The target is a DUF304 domain-containing protein from Alphaproteobacteria, possibly a single domain of it: MSEYALTPETSLETGETVSESFHPDRQTYYRDHAWIAALAMAGGMAILWLMGSPFVWTGAVGGLAAIAVRAFYLASDELAVRWDLTDRRLLGPGPRQVRLERIDKLRTIASAVQIVTIGGEKHLMRYQADPAATRRRIEAQRGAQRQTGDASR

The starting binder is a 63-residue minibinder: GPDPYAPKRREMRAFLEEVAARLLREAAGSSEETRQPVRDIPGIVLLITDFLDAIVDELTAPQ

Predicted structure:
Amino acid sequence: MSEYALTPETSLETGETVSESFHPDRQTYYRDHAWIAALAMAGGMAILWLMGSPFVWTGAVGGLAAIAVRAFYLASDELAVRWDLTDRRLLGPGPRQVRLERIDKLRTIASAVQIVTIGGEKHLMRYQADPAATRRRIEAQRGAQRQTGDASR
Amino acid sequence: GPDPYAPKRREMRAFLEEVAARLLREAAGSSEETRQPVRDIPGIVLLITDFLDAIVDELTAPQ
């Protein structure tokens, strides 16, 4: 499997089914870059002002350029990423997989959901239209898995 | 695990660095009033680019 693949390459186990797929939201992607651009412009000007530059405005140009180039250069890859939620695990780009019972924390960071595992691995599901809804859906599947596992015992 | 678009981020960084170097070469015969913005703008671009990449790397680095 390629570690740089943008969609899951992990094969489903016998009887495993995909319940839902998560994609980055295009509107969220550009909205977030617009906010980051404003912050980068202010930050660029602040840096040059503290350095005593007579051309403080060039910090805003640099900040805007950094974010604009980033937004357009990375869009084709970032917007193509997919995560699949199954009855047993989350399947991420390429070989990435996280068994639902191994999830330690799900955190919201701006528009992203960070997955932290018991083993210390960290993954980002970026640019979610509703990160809280994404977290709730994953937690609901974890709950359903535990109930099925408990009933079998 | 590795960022799935890390090769594209590295490619973008190299592109920005090459553009910065070209701009400095083209401004070499100019006044300091022209040369300072030509240094400062790409410097800010690269600083911000590196800062954002570091944040992403921290949020995806295993503990």

The site has a largely nonpolar helical surface, including target I47, L48, V61 and A66, dotted with glycines. The binder's second helix lies along it, while the first runs past target V69, R70, Y73 and L74 toward the acidic D77 and E78. The binder's far end reaches target strands bearing I109, K122 and L124. All structures and outcomes here are model predictions, untested by experiment.

Mutations always refer to the binder. Each variant is built on and compared with the current lead, initially the starting design.

How does E33R/D40N stack up against the current lead on predicted binding?

Prediction: Roughly level, so the lead stays. In the second helix, N40 keeps the aspartate's contact with target L48 and adds hydrogen bonds to S53 and T58. R33, however, hardly reaches target F55, where the glutamate rested. The gain and loss may cancel, or both may matter little.

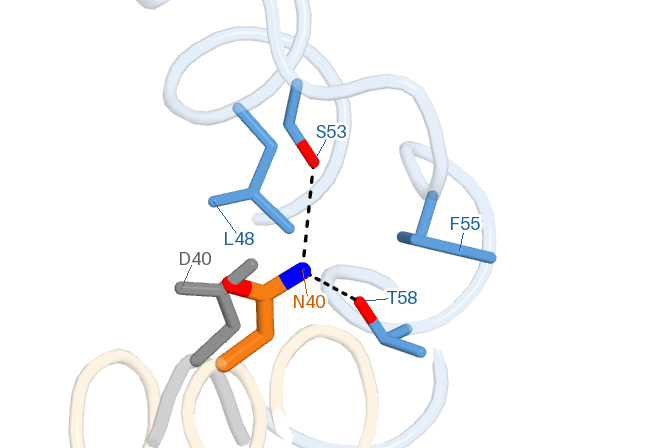
D40N beside target L48, S53, F55 and T58, with the old side chain gray, the new one orange and target residues blue. In every panel, a dashed line is a polar contact in that particular model; the description keeps to bonds found in a majority of the models.

Would you expect G1Q/Y5D/A61E to help this binder engage the target?

Prediction: No, engagement seems unaffected, and the lead is unchanged. Early in the first helix, D5 trades the tyrosine's hydrogen bond to target R126 for a salt bridge, but puts negative charge near D77 and E78, perhaps offsetting the attraction. At the chain ends, Q1 settles against target R96, and position 61 loses its backbone hydrogen bond to K122.

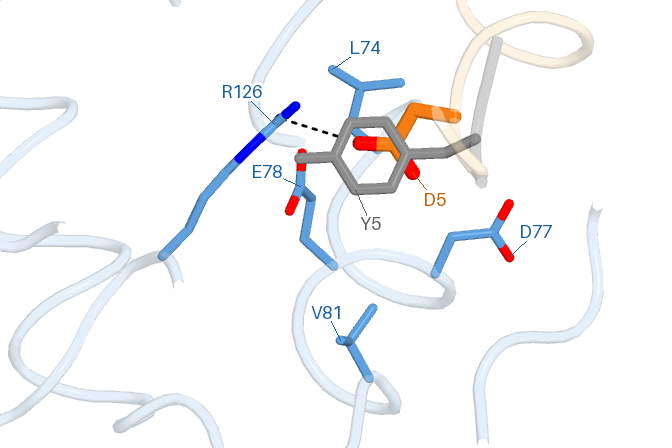
Y5D among target D77, E78, V81 and R126.

Which word fits the predicted binding of R9V/E11P/P62T, stronger or weaker?

Prediction: Weaker, so it is set aside. V9 still meets target L74 and removes a positive charge near R70, and T62 picks up target E121. But P11 gives up the glutamate's packing and hydrogen bond with target Y73. Proline also lacks the backbone NH a helix needs, making it a plausible source of the loss.

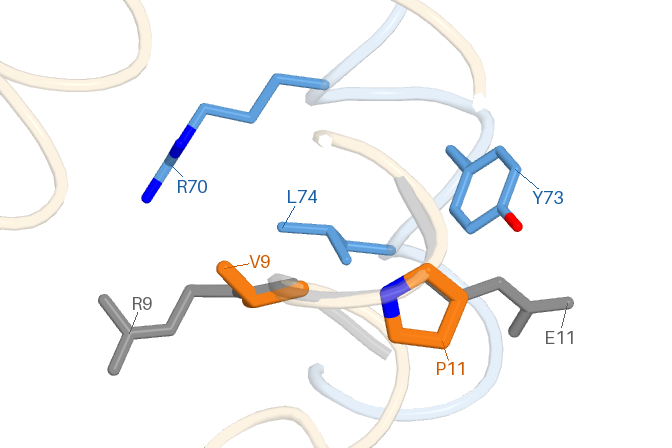
R9V and E11P near target R70, Y73 and L74.

How does L16T/L52F/L59F compare with the lead on predicted binding?

Prediction: Far behind it. T16 loses the leucine's nonpolar contact with target V69. In the second helix, F52 shifts from target R70 to I36 and I67, while F59 keeps the leucine's partners, target I109, L124 and Q114. A small polar residue at 16 or poorly fitting rings could be responsible; the variant cannot separate them.

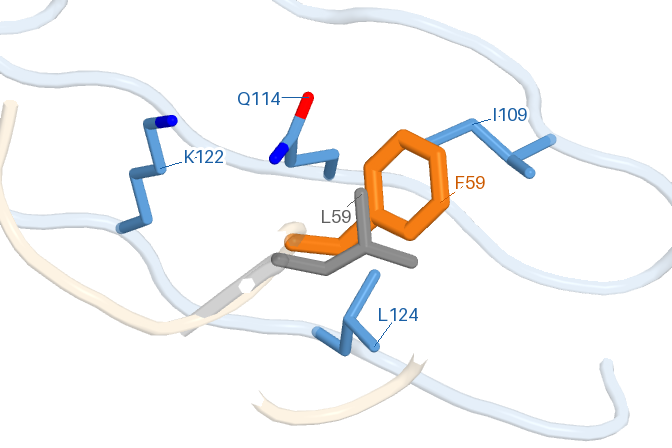
L59F beside target I109, Q114, K122 and L124.

Should K8F/E11T/L59K help the binder engage the target?

Prediction: No, it should hinder engagement greatly. K8 lay along target Y73, L74 and D77 and hydrogen-bonded to S76, whereas F8 touches only D77, an acid better suited to lysine. T11 largely loses target Y73. K59 preserves the leucine's contacts but brings a charge to the nonpolar target I109 and L124, which may add to the cost.

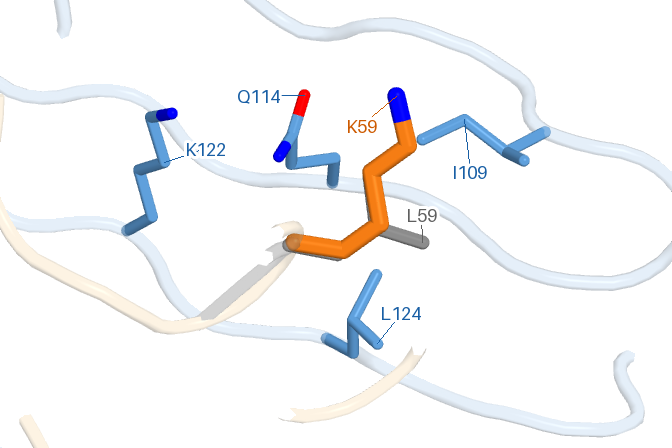
L59K beside target I109, Q114, K122 and L124.

Is I44L/Q63D predicted to bind more strongly or more weakly?

Prediction: More weakly. Midway along the second helix, L44 keeps target G44, I47, L48 and G59 but loses G62. Glycines let a partner approach closely, so the position of a side-chain branch may matter here. D63 gains a salt bridge with target K122, though binder E58 and A61 lose their backbone hydrogen bonds to that lysine.

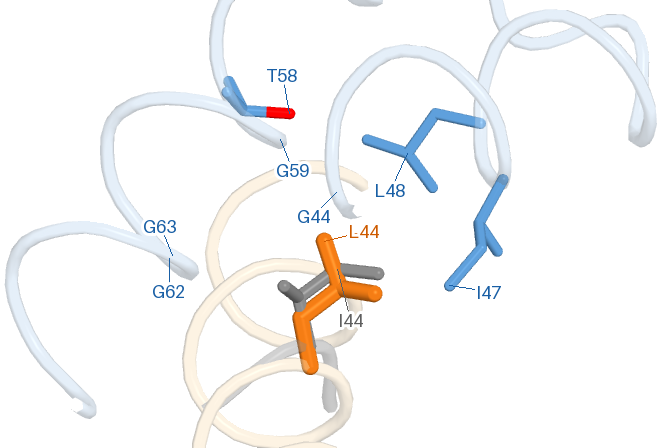
I44L against target G44, I47, L48, G59 and G62.

Where does E11R/M12A/A61K stand against the lead on predicted binding?

Prediction: Far behind. In the first helix, M12 spanned target V69, R70 and Y73, but alanine reaches only Y73. R11 scarcely touches that tyrosine, binder K8 slips off target Y73 and L74, and K61 loses the backbone hydrogen bond to target K122. Thinner packing around Y73 is a likely explanation.

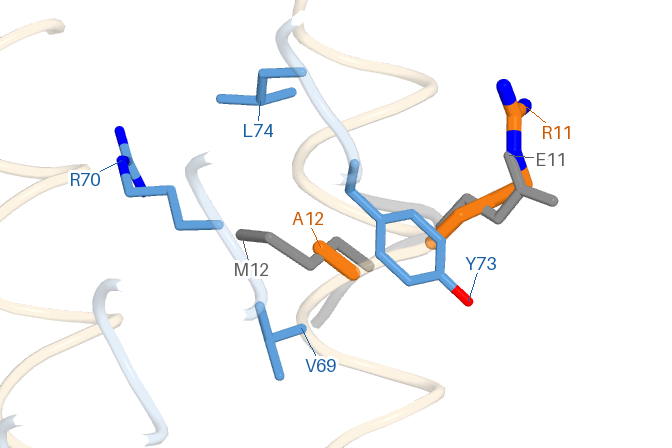
M12A and E11R facing target V69, R70, Y73 and L74.

Would you expect K8P/L16A/V56G to improve engagement?

Prediction: No, it should hurt badly. P8 meets target Y4 and D77 but abandons Y73, L74 and S76. A16 falls short of target V69, although binder F15 now touches it. V56 had little target contact to lose, but glycine and proline both tend to destabilize helices, so the fold may suffer too.

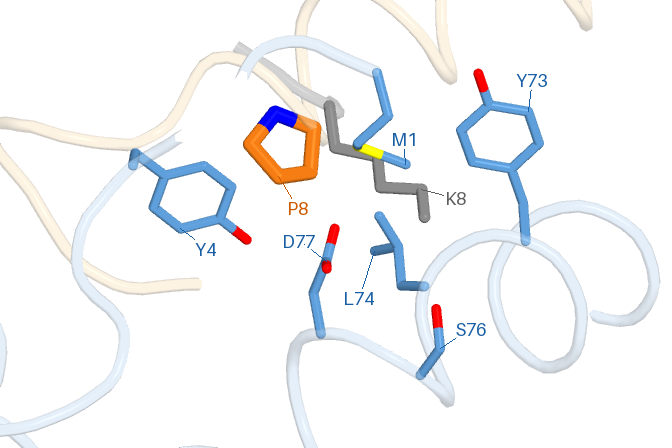
K8P near target Y4, Y73, L74, S76 and D77.

Stronger or weaker: which describes the modelled binding of Y5V/T60V?

Prediction: Stronger, and this becomes the current lead. V5 still rests on target D77 and E78, giving up V81 and the hydrogen bond to R126. At the end of the second helix, V60 meets target L124 as threonine did, with a methyl replacing the hydroxyl. That suits a leucine neighbor, but the contacts do not clearly explain the gain.

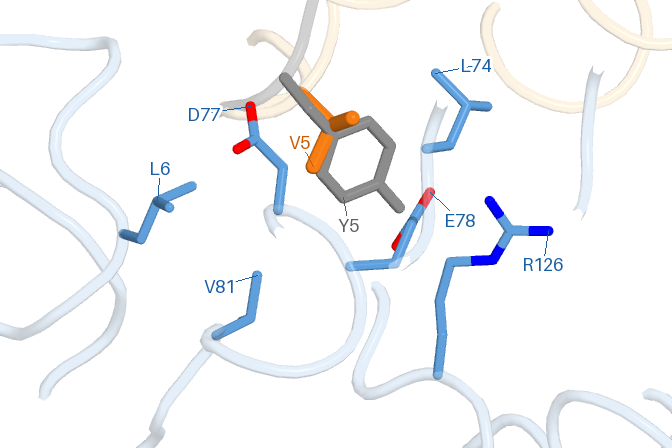
Y5V among target D77, E78, V81 and R126.

How does D40N/I48V stack up against the new lead on predicted binding?

Prediction: Roughly level, and neither mutation is kept. N40 again hydrogen-bonds to target S53 and T58, again with no overall benefit. In the second helix, the shorter V48 retains target A66 but loses A40, while binder L52 picks up target I36. The smaller nonpolar side chain appears tolerable.

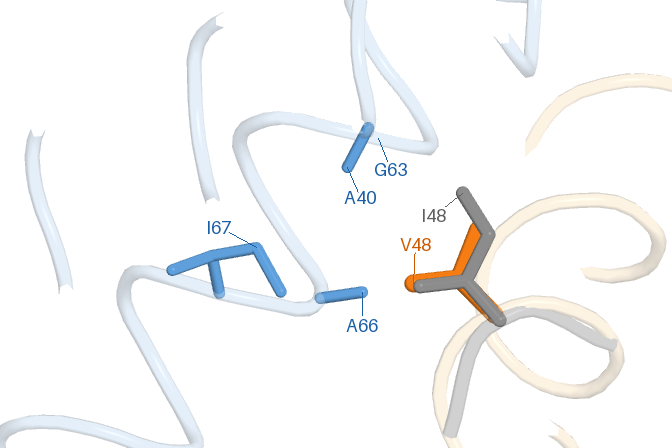
I48V facing target A40, G63, A66 and I67.

Would D53N/Q63N be expected to help engagement?

Prediction: No, it seems to make little difference, so the lead stands. In the second helix, N53 turns a salt bridge with target R70 into a neutral hydrogen bond. At the tail, N63 keeps the backbone hydrogen bond to target G120 and adds a hydrogen bond to K122. Pairing with R70 apparently need not involve a charge.

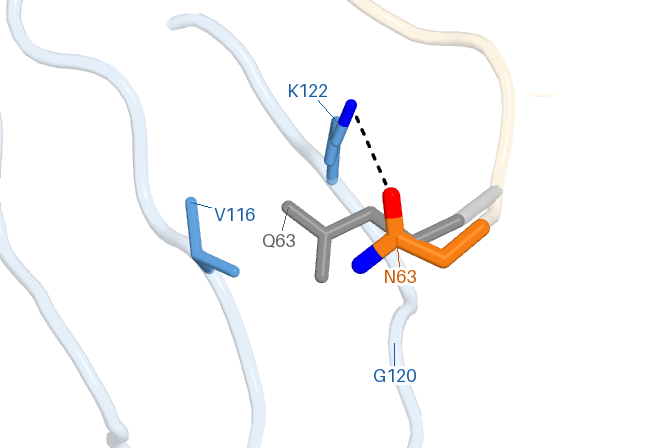
Q63N near target V116, G120 and K122.

Which word fits the predicted binding of P37Q/I48V/D53N, stronger or weaker?

Prediction: Stronger, and all three mutations enter the lead. Q37 keeps the proline's contact with target F55, extends to W57 and restores a backbone NH to the second helix. V48 touches both target A40 and A66, and N53 hydrogen-bonds to R70. Binder F15 takes over target V69 from M12. Because I48V and D53N appeared in level variants, P37Q is the likeliest contributor, though it is never tried alone.

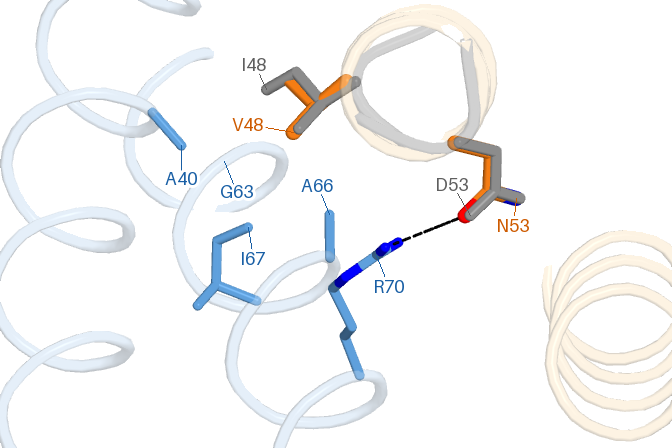
I48V and D53N beside target A40, A66, I67 and R70.

How does L16M/E33Y compare with this lead on predicted binding?

Prediction: Far behind it. M16 moves from target V69 to A66, Y33 moves from F55 to M51, and binder Q37 loses target W57. Both new side chains find nonpolar partners, but their shapes may shift how the helices sit. Position 33 accepted arginine earlier, which casts some suspicion on losing L16.

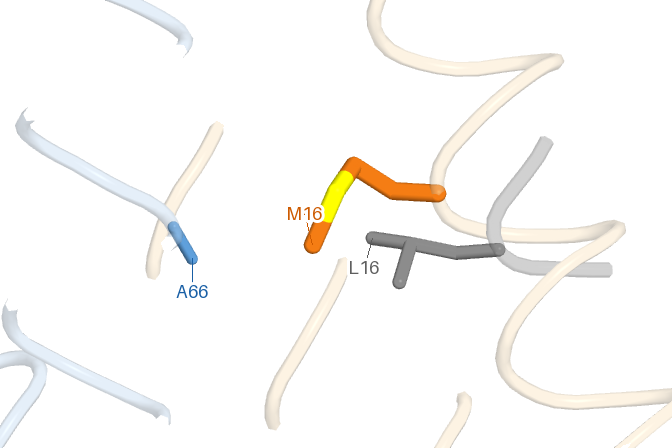
L16M near target A66, with the old binder laid onto the new pose.

Should K8T/I41F/I44L help the binder engage the target?

Prediction: No, it should hinder engagement greatly. T8 keeps the lysine's neighbors and hydrogen-bonds to target D77. In the second helix, F41 leaves target T58, keeps V61 and spreads onto G62 and A65, while L44 again loses G62. Binder Q36, Q37 and D40 all shed contacts, suggesting that the new shapes disturb this helix's close fit.

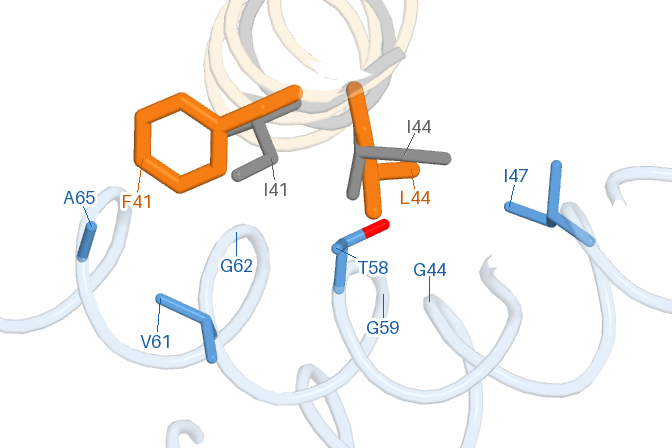
I44L and I41F against target G44, I47, T58, V61, G62 and A65.

Is V45G/V48I/L52P predicted to bind more strongly or more weakly?

Prediction: Much more weakly. G45 all but loses the valine's packing on target G62 and A66. I48 touches target A40 and I67 instead of A40 and A66, and P52 keeps R70 but loses I36. Isoleucine served at 48 in earlier leads, so glycine and proline, which remove packing and may destabilize the second helix, are the likelier causes.

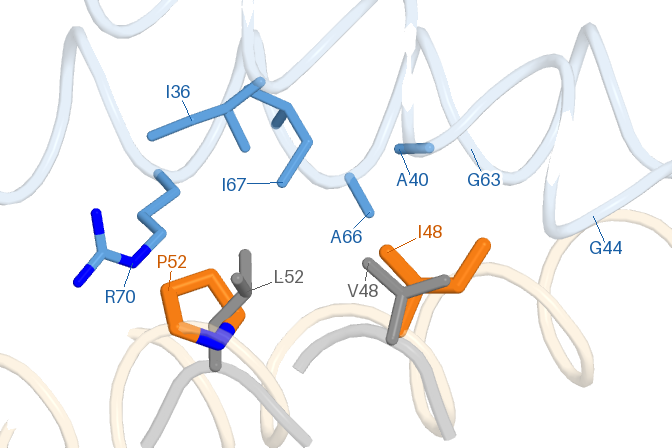
V48I and L52P facing target I36, A40, A66, I67 and R70.

Where does K8M/D40H stand against the lead on predicted binding?

Prediction: Far behind. K8 lay against target Y73, L74 and D77, and D40 against L48. The variant cannot be placed reliably on the target, so no new contacts can explain the result. Losing the positive charge near D77 or fitting a ring beside L48 are only possibilities.

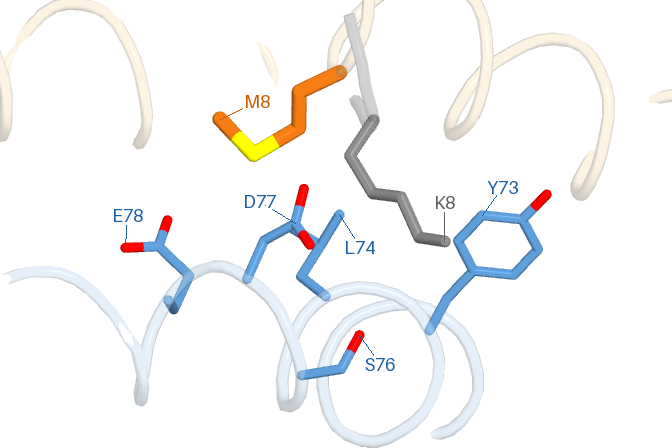
K8M near target Y73, L74, S76 and D77, with the variant laid onto the earlier design's pose.

Would you expect Q36E/V60T to improve engagement?

Prediction: No, engagement looks unchanged, and the lead stays. E36 rests on target F55 as glutamine did, and T60 on L124 as valine did. Each swap preserves size and shape while changing charge or polarity. Restoring threonine at no evident cost suggests that V60 alone may not account for the earlier Y5V/T60V gain.

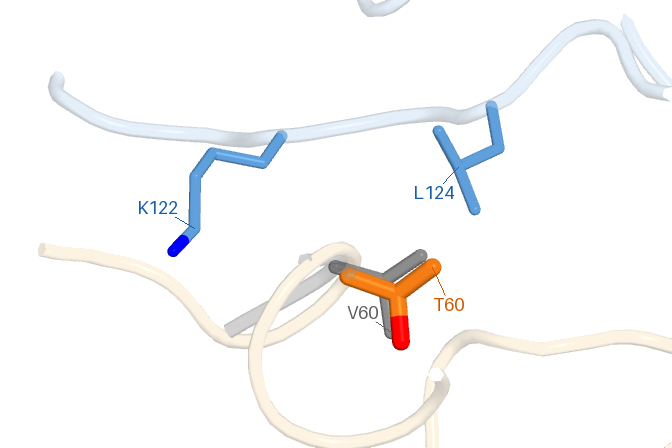
V60T beside target K122 and L124.

Stronger or weaker: which describes the modelled binding of P4Y/L47G?

Prediction: Neither; it is about equal and is not kept. In the binder's opening loop, the new tyrosine leaves target R96, adds packing on L6, E78, V81 and R126, and hydrogen-bonds to E78 and R126. Meanwhile binder K8 loses target Y73 and L74, and G47 removes a leucine that only grazed target I47. The extra loop contacts may simply offset losses elsewhere.

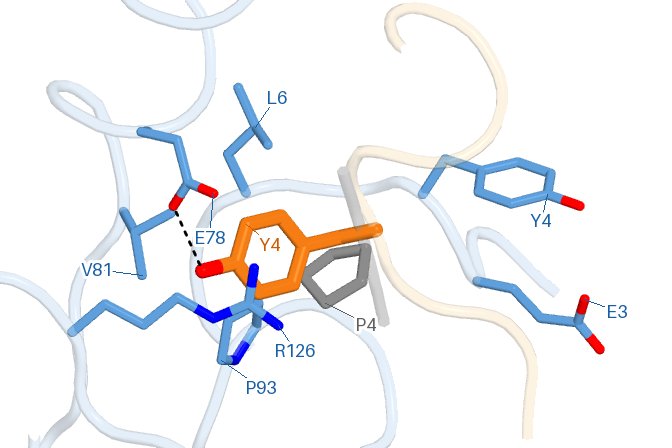
P4Y among target Y4, L6, E78, V81, P93 and R126.

How does L16M/V45Q/L52Y stack up against the lead on predicted binding?

Prediction: Far behind it, and in a different pose. M16 leaves target V69 for I67, Y52 leaves I36 and R70 for A40, and Q45 has no stable target partner. A longer, polar side chain probably fits poorly where valine met target G62 and A66, but any of these mutations could drive the rearrangement.

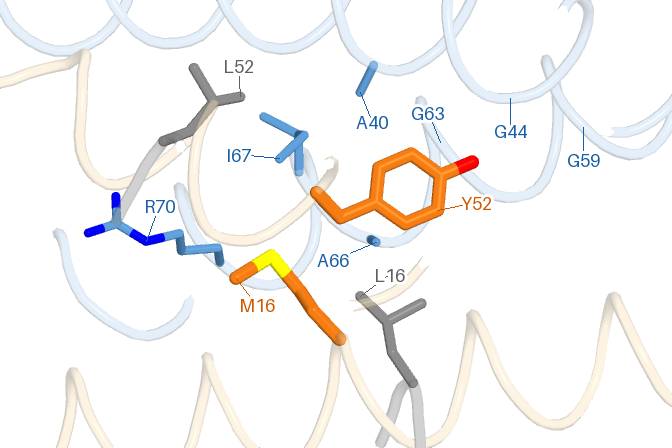
L52Y and L16M near target A40, A66, I67 and R70, with the old binder laid onto the new pose.

The best design overall carries Y5V/P37Q/I48V/D53N/T60V. It is predicted to bind far better than the starting design, with a confidently modelled interface.

Its sequence is: GPDPVAPKRREMRAFLEEVAARLLREAAGSSEETRQQVRDIPGIVLLVTDFLNAIVDELVAPQ

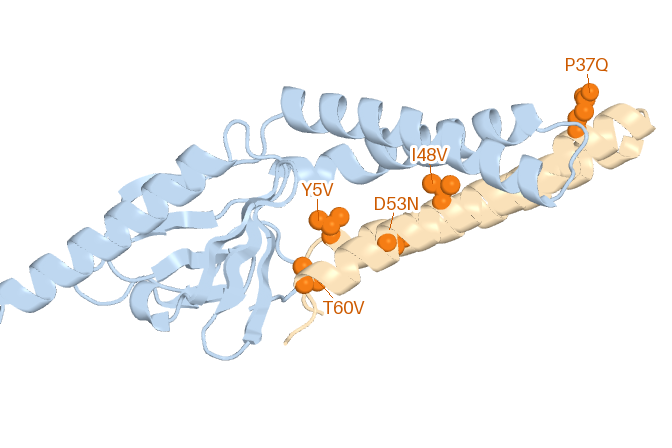
The final complex, with the target pale blue, the binder pale orange and side chains that differ from the start as orange spheres.

What does this target want from a binder? With the caution that mutations always came in groups, the predictions favor compact aliphatic side chains along the second helix: I41 on target T58 and V61, I44 among G44, I47, L48 and G62, V45 on G62 and A66, and valine or isoleucine at 48 by A40. Leucine is favored at 52, beside target I36 and R70, and at 59, on I109 and L124. Glutamine at 37 reaches target F55 and W57, and either asparagine or aspartate at 53 can pair with R70.

On the first helix, the predictions favor a small valine at 5, lysine at 8 near target D77, E11 and M12 against Y73, and F15 and L16 over V69. Every variant altering binder position 8, 16, 45, 52 or 59 fares far worse. The things to avoid are new prolines within the helices, glycine at packed positions, and rings or long polar side chains in place of the closely fitted aliphatic residues. Extra hydrogen bonds and salt bridges at the edges bring no clear predicted gain, so preserving the nonpolar fit comes first.